# A nanobody against a Solitalea SGNH/GDSL hydrolase

A lone tryptophan stands out at the binding site of this target, an SGNH/GDSL hydrolase family protein from Solitalea. It sits in a helical part of a surface that mixes helices and loops. The binder is a nanobody (VHH) of 118 residues. Every structure and outcome here reflects how a prediction model sees the interface, and none comes from an experiment.

Target sequence: MSQQKITYLALGDSYTIGEAVEETDRYPVQLASFLNSDGLNVANPKIIATTGWTTDELMAGIEKAQLSETFDFVTLLIGVNNQYRKRSTEAYRRDFRRLLRIANKFAGGNRKRVFVLSIPDWGATPFGKENRETITAAINRFNAVNNEECTRYGVSYTDITPSSYKVLDDLTYLASDQLHYSGKMYAEWAKLALPIIKERLK

Starting nanobody: QVQLVESGGGLVQAGGSLRLSCAASRSIFRSNVLGWYRQAPGKQRELVADITTDGSTNYADSVKGRFTIARDNAKNTAYLQMNSLKPEDTAVYYCNASPRYYRDIKLWGQGTQVTVSS

Computed backbone of the complex, before any changes:
Amino acid sequence: MSQQKITYLALGDSYTIGEAVEETDRYPVQLASFLNSDGLNVANPKIIATTGWTTDELMAGIEKAQLSETFDFVTLLIGVNNQYRKRSTEAYRRDFRRLLRIANKFAGGNRKRVFVLSIPDWGATPFGKENRETITAAINRFNAVNNEECTRYGVSYTDITPSSYKVLDDLTYLASDQLHYSGKMYAEWAKLALPIIKERLK
Amino acid sequence: QVQLVESGGGLVQAGGSLRLSCAASRSIFRSNVLGWYRQAPGKQRELVADITTDGSTNYADSVKGRFTIARDNAKNTAYLQMNSLKPEDTAVYYCNASPRYYRDIKLWGQGTQVTVSS
């Protein structure tokens, strides 16, 4: 019983698959490592994520994976590409609701085992700086949807967005492409999510 | 800190050649599509050529057969070889970098003037 592996499904996009960083730097991989350092026995995460995915593309990727199992916990970080492609927050809300239900199903119907991370504000990156005010305002609107829907559905919401502003003073928080984040930033996101996940895995 | 530096611009007679260089930091160079745009007075900035990290190239119709874009990964430098120059090629030429999955987001250099006299 104590040696049985805890299973983890991570759903997202470039911020989950770790565009421009090594596998060990991905936030789901670091999160599992931190949980194991604290005495749990978490298996390598199953990751369904691809750079550039919007909510509908993530849903299609989940269907293509044809998963039949459930997992002990699920993380969801999605929406930056919906914002980037200037999709409406109304369409995003509909899709995000569906993704919460999908994540809950994979968590065995246990909403306490679904953990959403907020969307980082890429407006603070070198590629986003020219349009920072517009990007920041849009990211805030998408995160308001995330927060509202997580509250309505009764799932955990971890606000990692303030961490994304560290890139303004310290470029080591960015990956080599100067748009995506480094393993240092992903460690911060994992540490922000760690306490609630530990609590809910008891 | 954007680190794209263009060089090689100048004055040249019609029919002549120039080679533009864009030096980039290693991180910007290796992870991004590199490109050249140009802007003539009173006109919008327009694509001239770009080259992906794997070497695939794309050219504006107005320069096909005359201009060649290349990467030198050892020097973190992209080149634009411009042959058979015409007065219509007169413009400020800008190097840029863009992420491969987000091609309309760009980091720009300062630009280098190319003037083609008849």
């Amino acid at each position: 019983m104590s040696q049985q592996k805890i299973t983890y499904l991570a759903l997202g996009d470039s911020y989950t698959i770790g565009e421009a960083v090594e596998e060990t730097d991905r936030y789901p991989v670091q999160l599992a490592s931190f949980l194991n350092s604290d005495g749990l026995n978490v298996a390598n995460p199953k990751i369904i994520a691809t750079t550039g995915w919007t909510t509908d593309e993530l849903m299609a990727g989940i269907e293509k994976a044809q998963l039949s199992e459930t997992f002990d916990f699920v993380t969801l970080l999605i929406g930056v590409n919906n914002q980037y492609r200037k999709r409406s927050t109304e369409a995003y809300r509909r899709d995000f609701r569906r993704l919460l239900r999908i994540a809950n199903k994979f968590a065995g119907g246990n909403r306490k085992r679904v953990f959403v991370l907020s969307i980082p504000d890429w407006g603070a990156t070198p590629f986003g700086k020219e349009n920072r005010e517009t990007i920041t305002a849009a990211i805030n609107r998408f995160n308001a949807v995330n927060n509202e829907e997580c509250t309505r559905y009764g799932v955990s919401y971890t606000d990692i967005t303030p961490s994304s502003y560290k890139v303004l003073d310290d470029l080591t928080y960015l990956a080599s492409d100067q748009l995506h984040y480094s393993g240092k930033m992903y460690a911060e996101w994992a540490k922000l999510a760690l306490p609630i996940i530990k609590e809910r895995l008891k | 800190q954007v680190q794209l530096v263009e060089s090689g611009g100048g004055l040249v007679q019609a029919g002549g050649s120039l080679r533009l260089s864009c030096a980039a930091s290693r991180s910007i160079f290796r992870s991004n599509v590199l490109g050249w745009y140009r802007q003539a007075p009173g006109k919008q900035r327009e694509l001239v050529a770009d080259i992906t990290t794997d070497g695939s190239t794309n050219y504006a119709d107005s320069v096909k057969g005359r201009f060649t874009i290349a990467r030198d990964n050892a020097k973190n430098t992209a080149y634009l070889q411009m042959n058979s120059l015409k007065p219509e090629d007169t413009a400020v030429y800008y190097c840029n970098a863009s992420p491969r999955y987000y091609r309309d987001i760009k980091l720009w250099g300062q630009g280098t003037q190319v003037t083609v006299s008849s």

Numbering runs sequentially along each chain and follows no antibody scheme. Each trial mutates the incumbent, the best design so far, and is compared with it. The first incumbent is the starting nanobody, which the model cannot place on the target with confidence.

## CDR3 position 105

Trial 1 makes I105L in the binder's CDR3, and predicted binding is stronger. With isoleucine there is no reliable pose, whereas L105 packs against the target's Y84, W122, F127 and L179, a largely aromatic, hydrophobic patch. The two side chains are isomers, so shape probably explains the difference: leucine branches one carbon farther from the backbone, which may let it settle among the rings. I105L is carried forward.

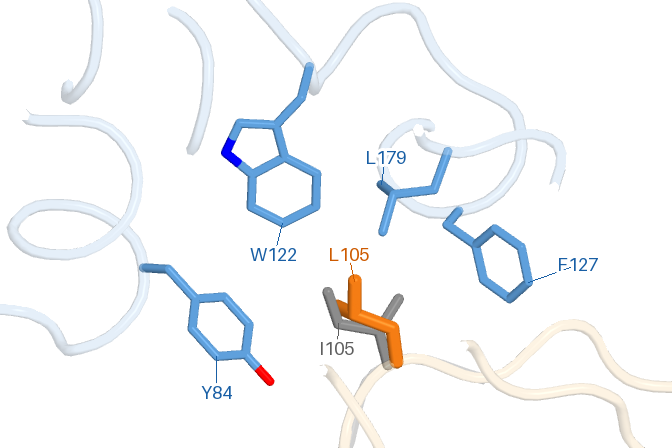
I105L beside target residues Y84, W122, F127 and L179, with the old side chain in gray, the new one in orange and the target's residues in blue. These views use one predicted model apiece and draw its polar contacts as dashes; the text follows the consensus of the predictions, so the two can differ.

Trial 2 combines Y101G and L105Y, and computed binding goes down sharply. In the incumbent, the binder's Y101 rests against the target's E19 and T51, while L105 occupies the hydrophobic patch. The variant has no dependable pose. Glycine removes a ring and loosens the loop, and tyrosine may be too bulky for the leucine's place, but their effects cannot be separated.

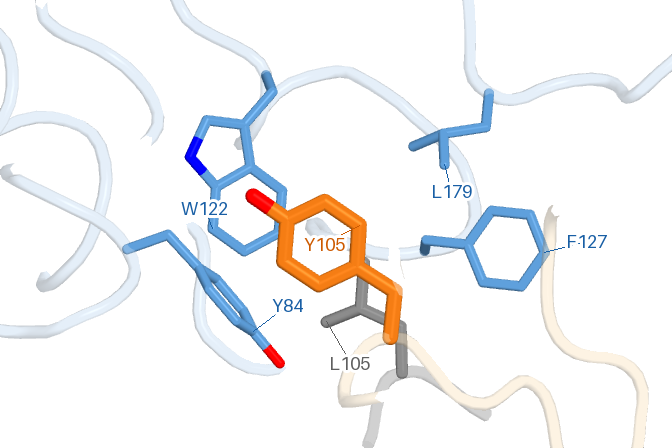
L105Y with target residues Y84, W122, F127 and L179.

In trial 3, L105E is predicted to be very harmful. The leucine's packing on the target's Y84, W122, F127 and L179 gives way to an uncertain placement of the binder. A carboxylate is costly to strip of water, and these side chains offer no positive charge in compensation.

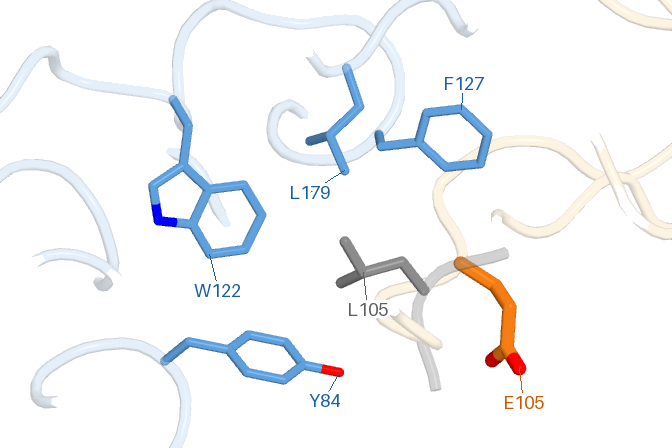
L105E laid onto the incumbent's pose, with target residues Y84, W122, F127 and L179.

Trial 4 tries L105M, and predicted binding is weaker. The drop is smaller than with glutamate, though the pose is again unreliable. Methionine is hydrophobic but longer, unbranched and more flexible. Together with the starting isoleucine, it suggests that the patch around the target's W122 selects for shape as well as greasiness.

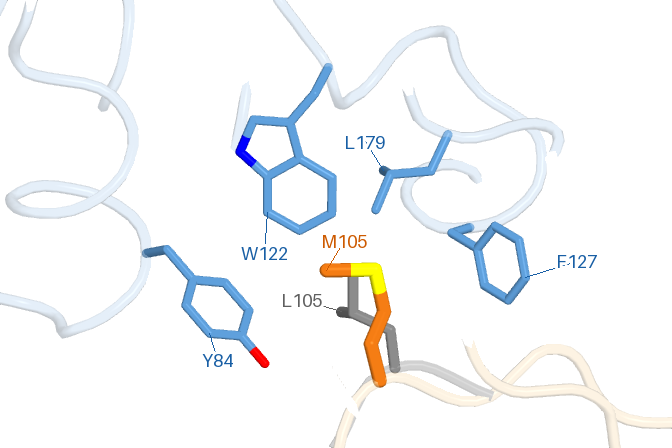
L105M with target residues Y84, W122, F127 and L179.

## Along the CDR3 loop

Trial 5 pairs P99I with Y102N, and predicted binding is much weaker. The incumbent's P99 lies against the target's F127 and L179. Its Y102 hydrogen-bonds to the target's N81 and packs on Y84, L179 and H180. The variant cannot be placed confidently, and either the loss of proline's rigidity or the loss of the aromatic ring could be responsible.

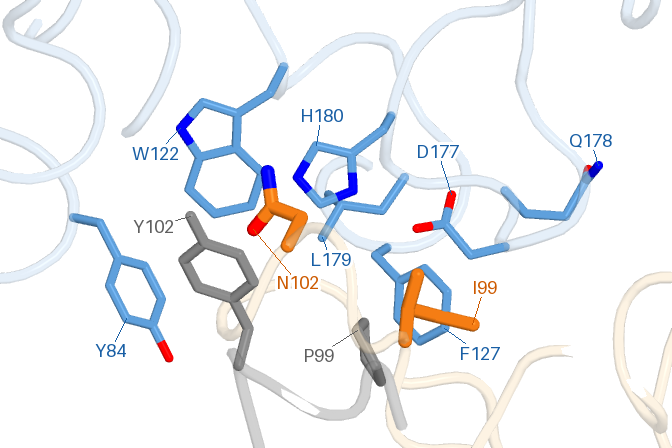
Y102N and P99I laid onto the incumbent's pose, with target residues Y84, W122, F127, D177, Q178, L179 and H180.

In trial 6, Y102W is predicted to be harmless, leaving the design about level. Like tyrosine, tryptophan hydrogen-bonds to the target's N81 and packs on Y84 and L179. It trades contact with H180 for contact with V80 and W122. Nearby, the binder's R100 gains a salt bridge to the target's E19, while the binder's Y101 stops packing on that glutamate. Position 102 appears to accept either large aromatic with a hydrogen-bonding group. With no clear gain, the incumbent keeps Y102.

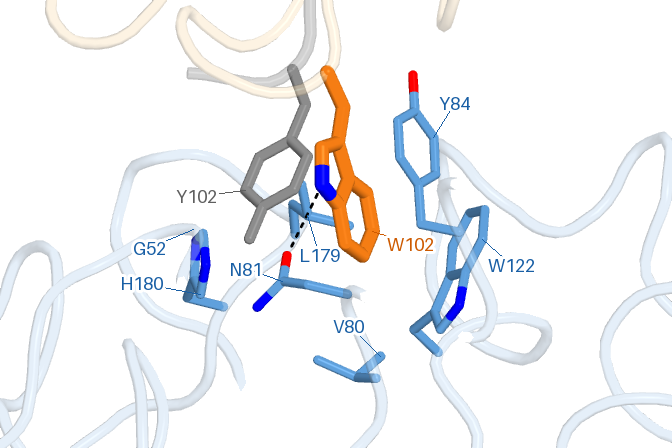
Y102W with target residues G52, V80, N81, Y84, W122, L179 and H180.

Trial 7 introduces L107W, and computed binding falls steeply. The binder's L107, near the end of CDR3, packs on the target's helical P126 and F127. With tryptophan, the model finds no convincing pose. The indole may be too large for a contact that leucine already fits.

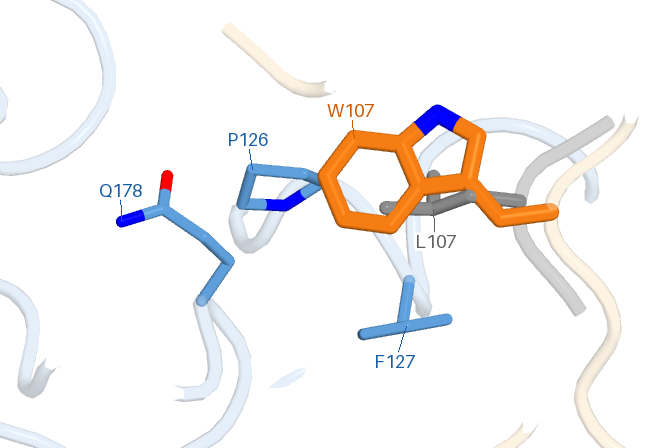
L107W with target residues P126, F127 and Q178.

L107P, in trial 8, is also predicted to be very harmful. Again, the packing on the target's P126 and F127 is replaced by an uncertain pose. Proline has less reach than leucine and restricts the backbone. Both substitutes are largely nonpolar, so this position probably needs a particular size and shape too.

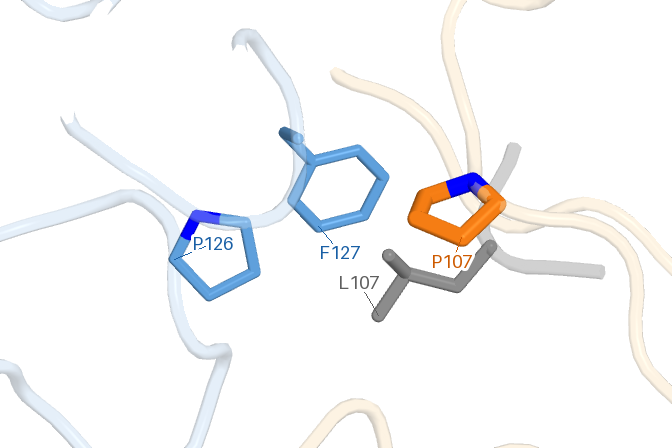
L107P with target residues P126 and F127.

Trial 9 joins P99L and L105K, and predicted binding is far weaker. Both original residues pack on the target's F127 and L179, and L105 also reaches Y84 and W122. No trustworthy pose remains. Lysine brings a charge to a hydrophobic patch and leucine frees a backbone that proline restrains, but the trial does not show how much each matters.

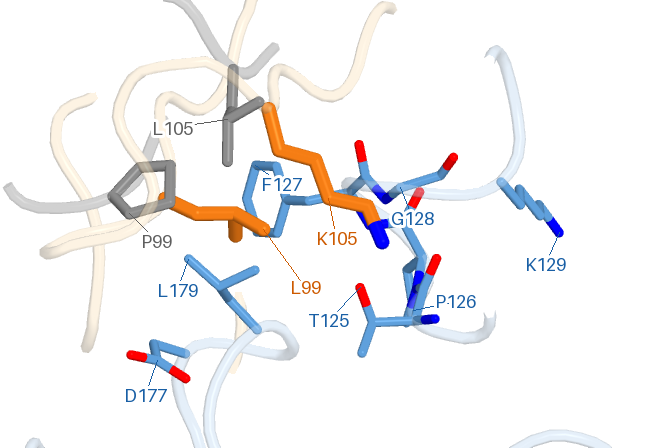
L105K and P99L laid onto the incumbent's pose, with target residues T125, P126, F127, G128, K129, D177 and L179.

Trial 10 makes Y102N alone, and computed binding goes down a long way. The pose becomes unreliable. Asparagine can form hydrogen bonds, but is probably too short to reach the target's N81 while covering Y84, L179 and H180 as tyrosine does. This mutation would suffice to explain trial 5, so the effect of P99I remains unknown.

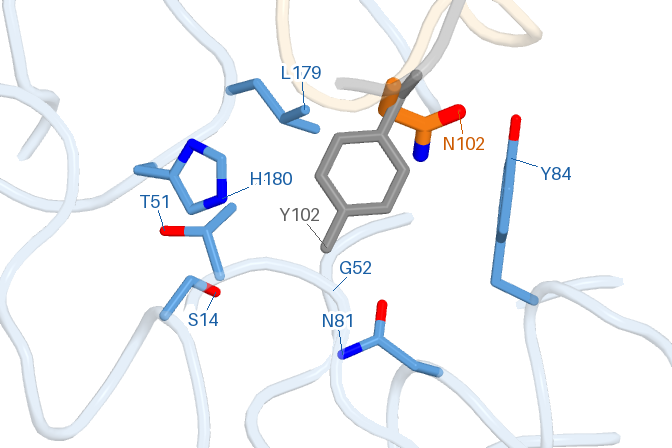
Y102N laid onto the incumbent's pose, with target residues S14, T51, G52, N81, Y84, L179 and H180.

With L105P in trial 11, predicted binding is much weaker. The model no longer settles on a pose. Proline's ring folds back onto the backbone, so it likely cannot extend toward the target's Y84, W122, F127 and L179 as leucine does, and it may also distort CDR3.

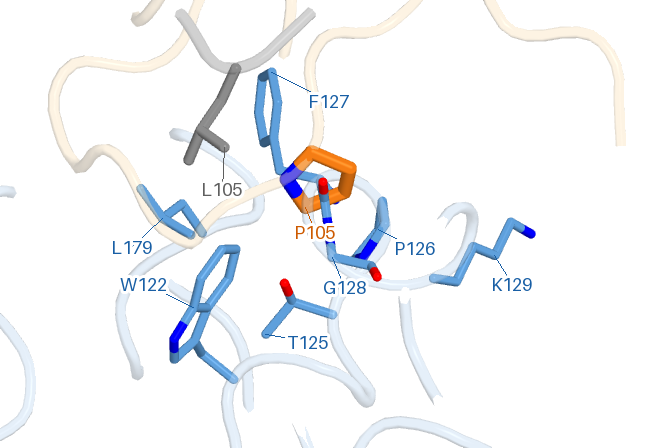
L105P laid onto the incumbent's pose, with target residues W122, T125, P126, F127, G128, K129 and L179.

## CDR1 and CDR3 around the target's S176 to H180 loop

Trial 12 makes F29L and R30S in CDR1, and computed binding goes up substantially. Neither position touches the target consistently, before or after, but their neighbors' contacts shift. The binder's N32 now packs on the target's D177 and hydrogen-bonds to its backbone. The binder's R26 gains contact with the target's L171, while its S27 loses contact with S176. The smaller side chains may let CDR1 lie differently against the target, an indirect effect that cannot be credited to either mutation alone. Both are carried forward.

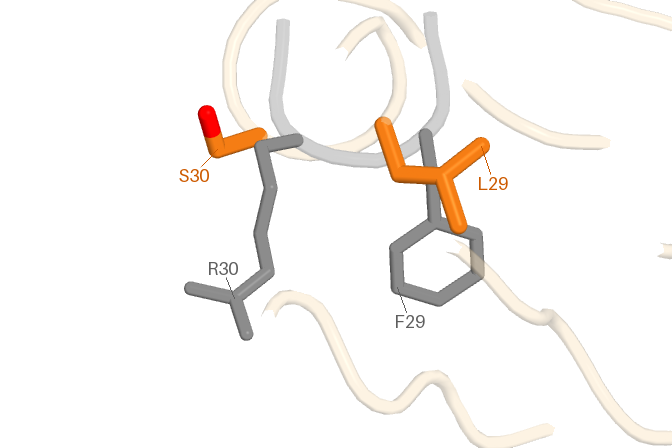
F29L and R30S, with no target residue near enough to be drawn.

In trial 13, S98M in CDR3 is predicted to be strongly harmful. Serine only grazes the target's F127, yet methionine leaves the binder without a reliable pose. So slight a contact does not explain the loss. One possibility is that the longer side chain crowds the base of the loop.

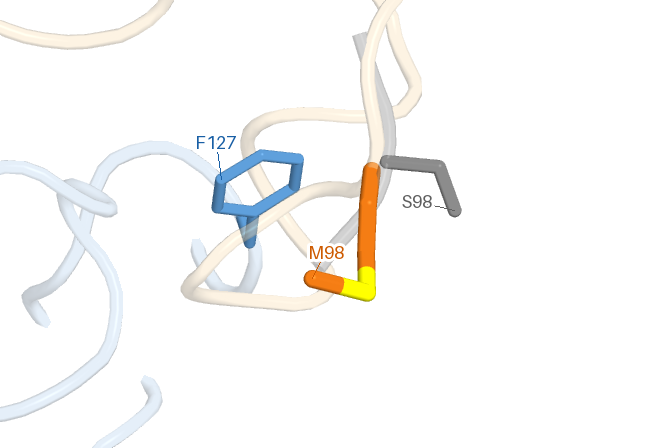
S98M laid onto the incumbent's pose, with target residue F127.

Trial 14 tries Y102G, and predicted binding drops heavily. Glycine has no side chain to bond with the target's N81 or pack on Y84, L179 and H180, and the pose is uncertain. Alongside the asparagine and tryptophan variants, this points to a need for a large aromatic here.

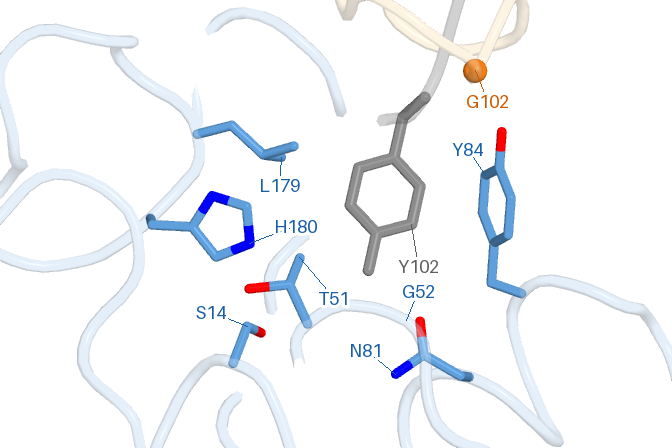
Y102G laid onto the incumbent's pose, with target residues S14, T51, G52, N81, Y84, L179 and H180.

Trial 15 makes I28N in CDR1, which is predicted to be helpful. Isoleucine packs on the target's Q178, whereas the new residue packs on S176 and makes a hydrogen bond involving the backbone with Q178. The binder's S31 also gains a backbone-to-backbone hydrogen bond with the target's S176, although its R26 loses contact with L171. This stretch of the target is polar, and asparagine plausibly lets the two loops pair more closely. I28N is carried forward.

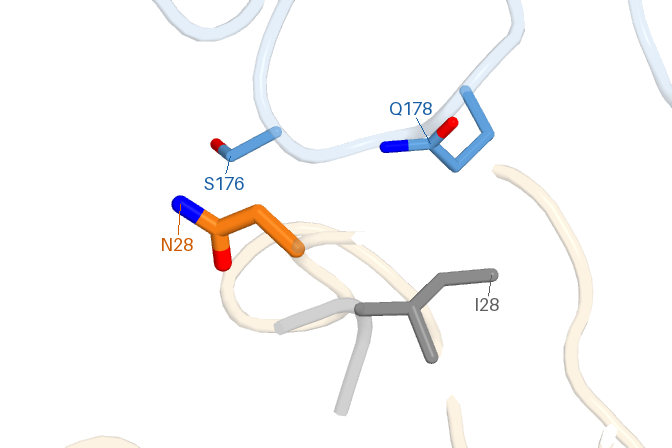
I28N with target residues S176 and Q178.

Trial 16 places A97F at the start of CDR3, and predicted binding is weaker. Alanine scarcely reaches the target's F127, while phenylalanine packs on both F127 and Q178. However, the backbone hydrogen bond between the binder's S31 and the target's S176 disappears. The ring may nudge CDR1 out of position, costing more than the added packing returns.

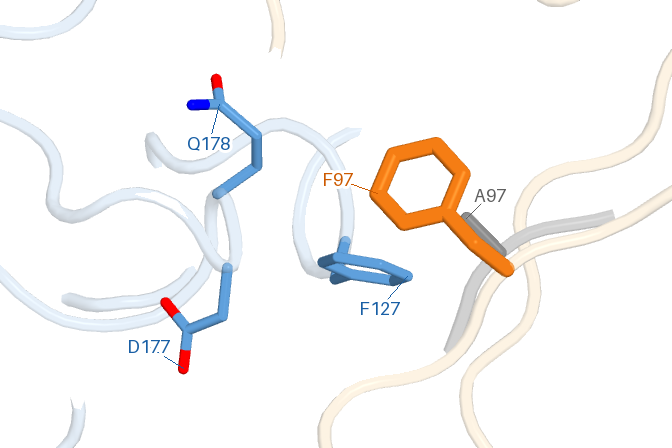
A97F with target residues F127, D177 and Q178.

## The assembled interface

The best design is the one from trial 15, carrying I28N, F29L, R30S and I105L. Its predicted binding is far stronger than that of the start, and the modelled interface is moderately confident.

Final nanobody: QVQLVESGGGLVQAGGSLRLSCAASRSNLSSNVLGWYRQAPGKQRELVADITTDGSTNYADSVKGRFTIARDNAKNTAYLQMNSLKPEDTAVYYCNASPRYYRDLKLWGQGTQVTVSS

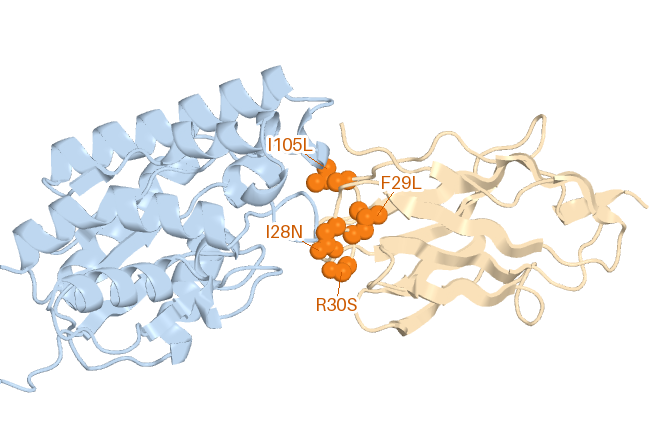
The whole final complex, with the target in pale blue, the binder in pale orange and the side chains that differ from the start as orange spheres.

Some modelled contacts come from positions that no trial varies. The binder's framework Q1 hydrogen-bonds to the target's K129, its V2 packs on P126 and Q178, and its D104 hydrogen-bonds to Y84.

## What the target wants from a binder

The predictions favor a closely fitted CDR3 on the target's hydrophobic patch. Leucine is preferred at binder position 105, against Y84, W122, F127 and L179, and at 107, against P126 and F127. Position 102 needs a large aromatic that can hydrogen-bond to the target's N81, either tyrosine or tryptophan. The binder's P99 and Y101 add packing and are reasonable to keep, though neither is tested alone.

Against the target's S176 to Q178 stretch, the predictions favor a polar CDR1. The binder's N28, S31 and N32 form hydrogen bonds there, and the L29 and S30 pair appears to help indirectly.

They disfavor charge, proline or even a similar hydrophobic substitute at 105, small residues at 102, tryptophan or proline at 107, and added bulk at 97 and 98.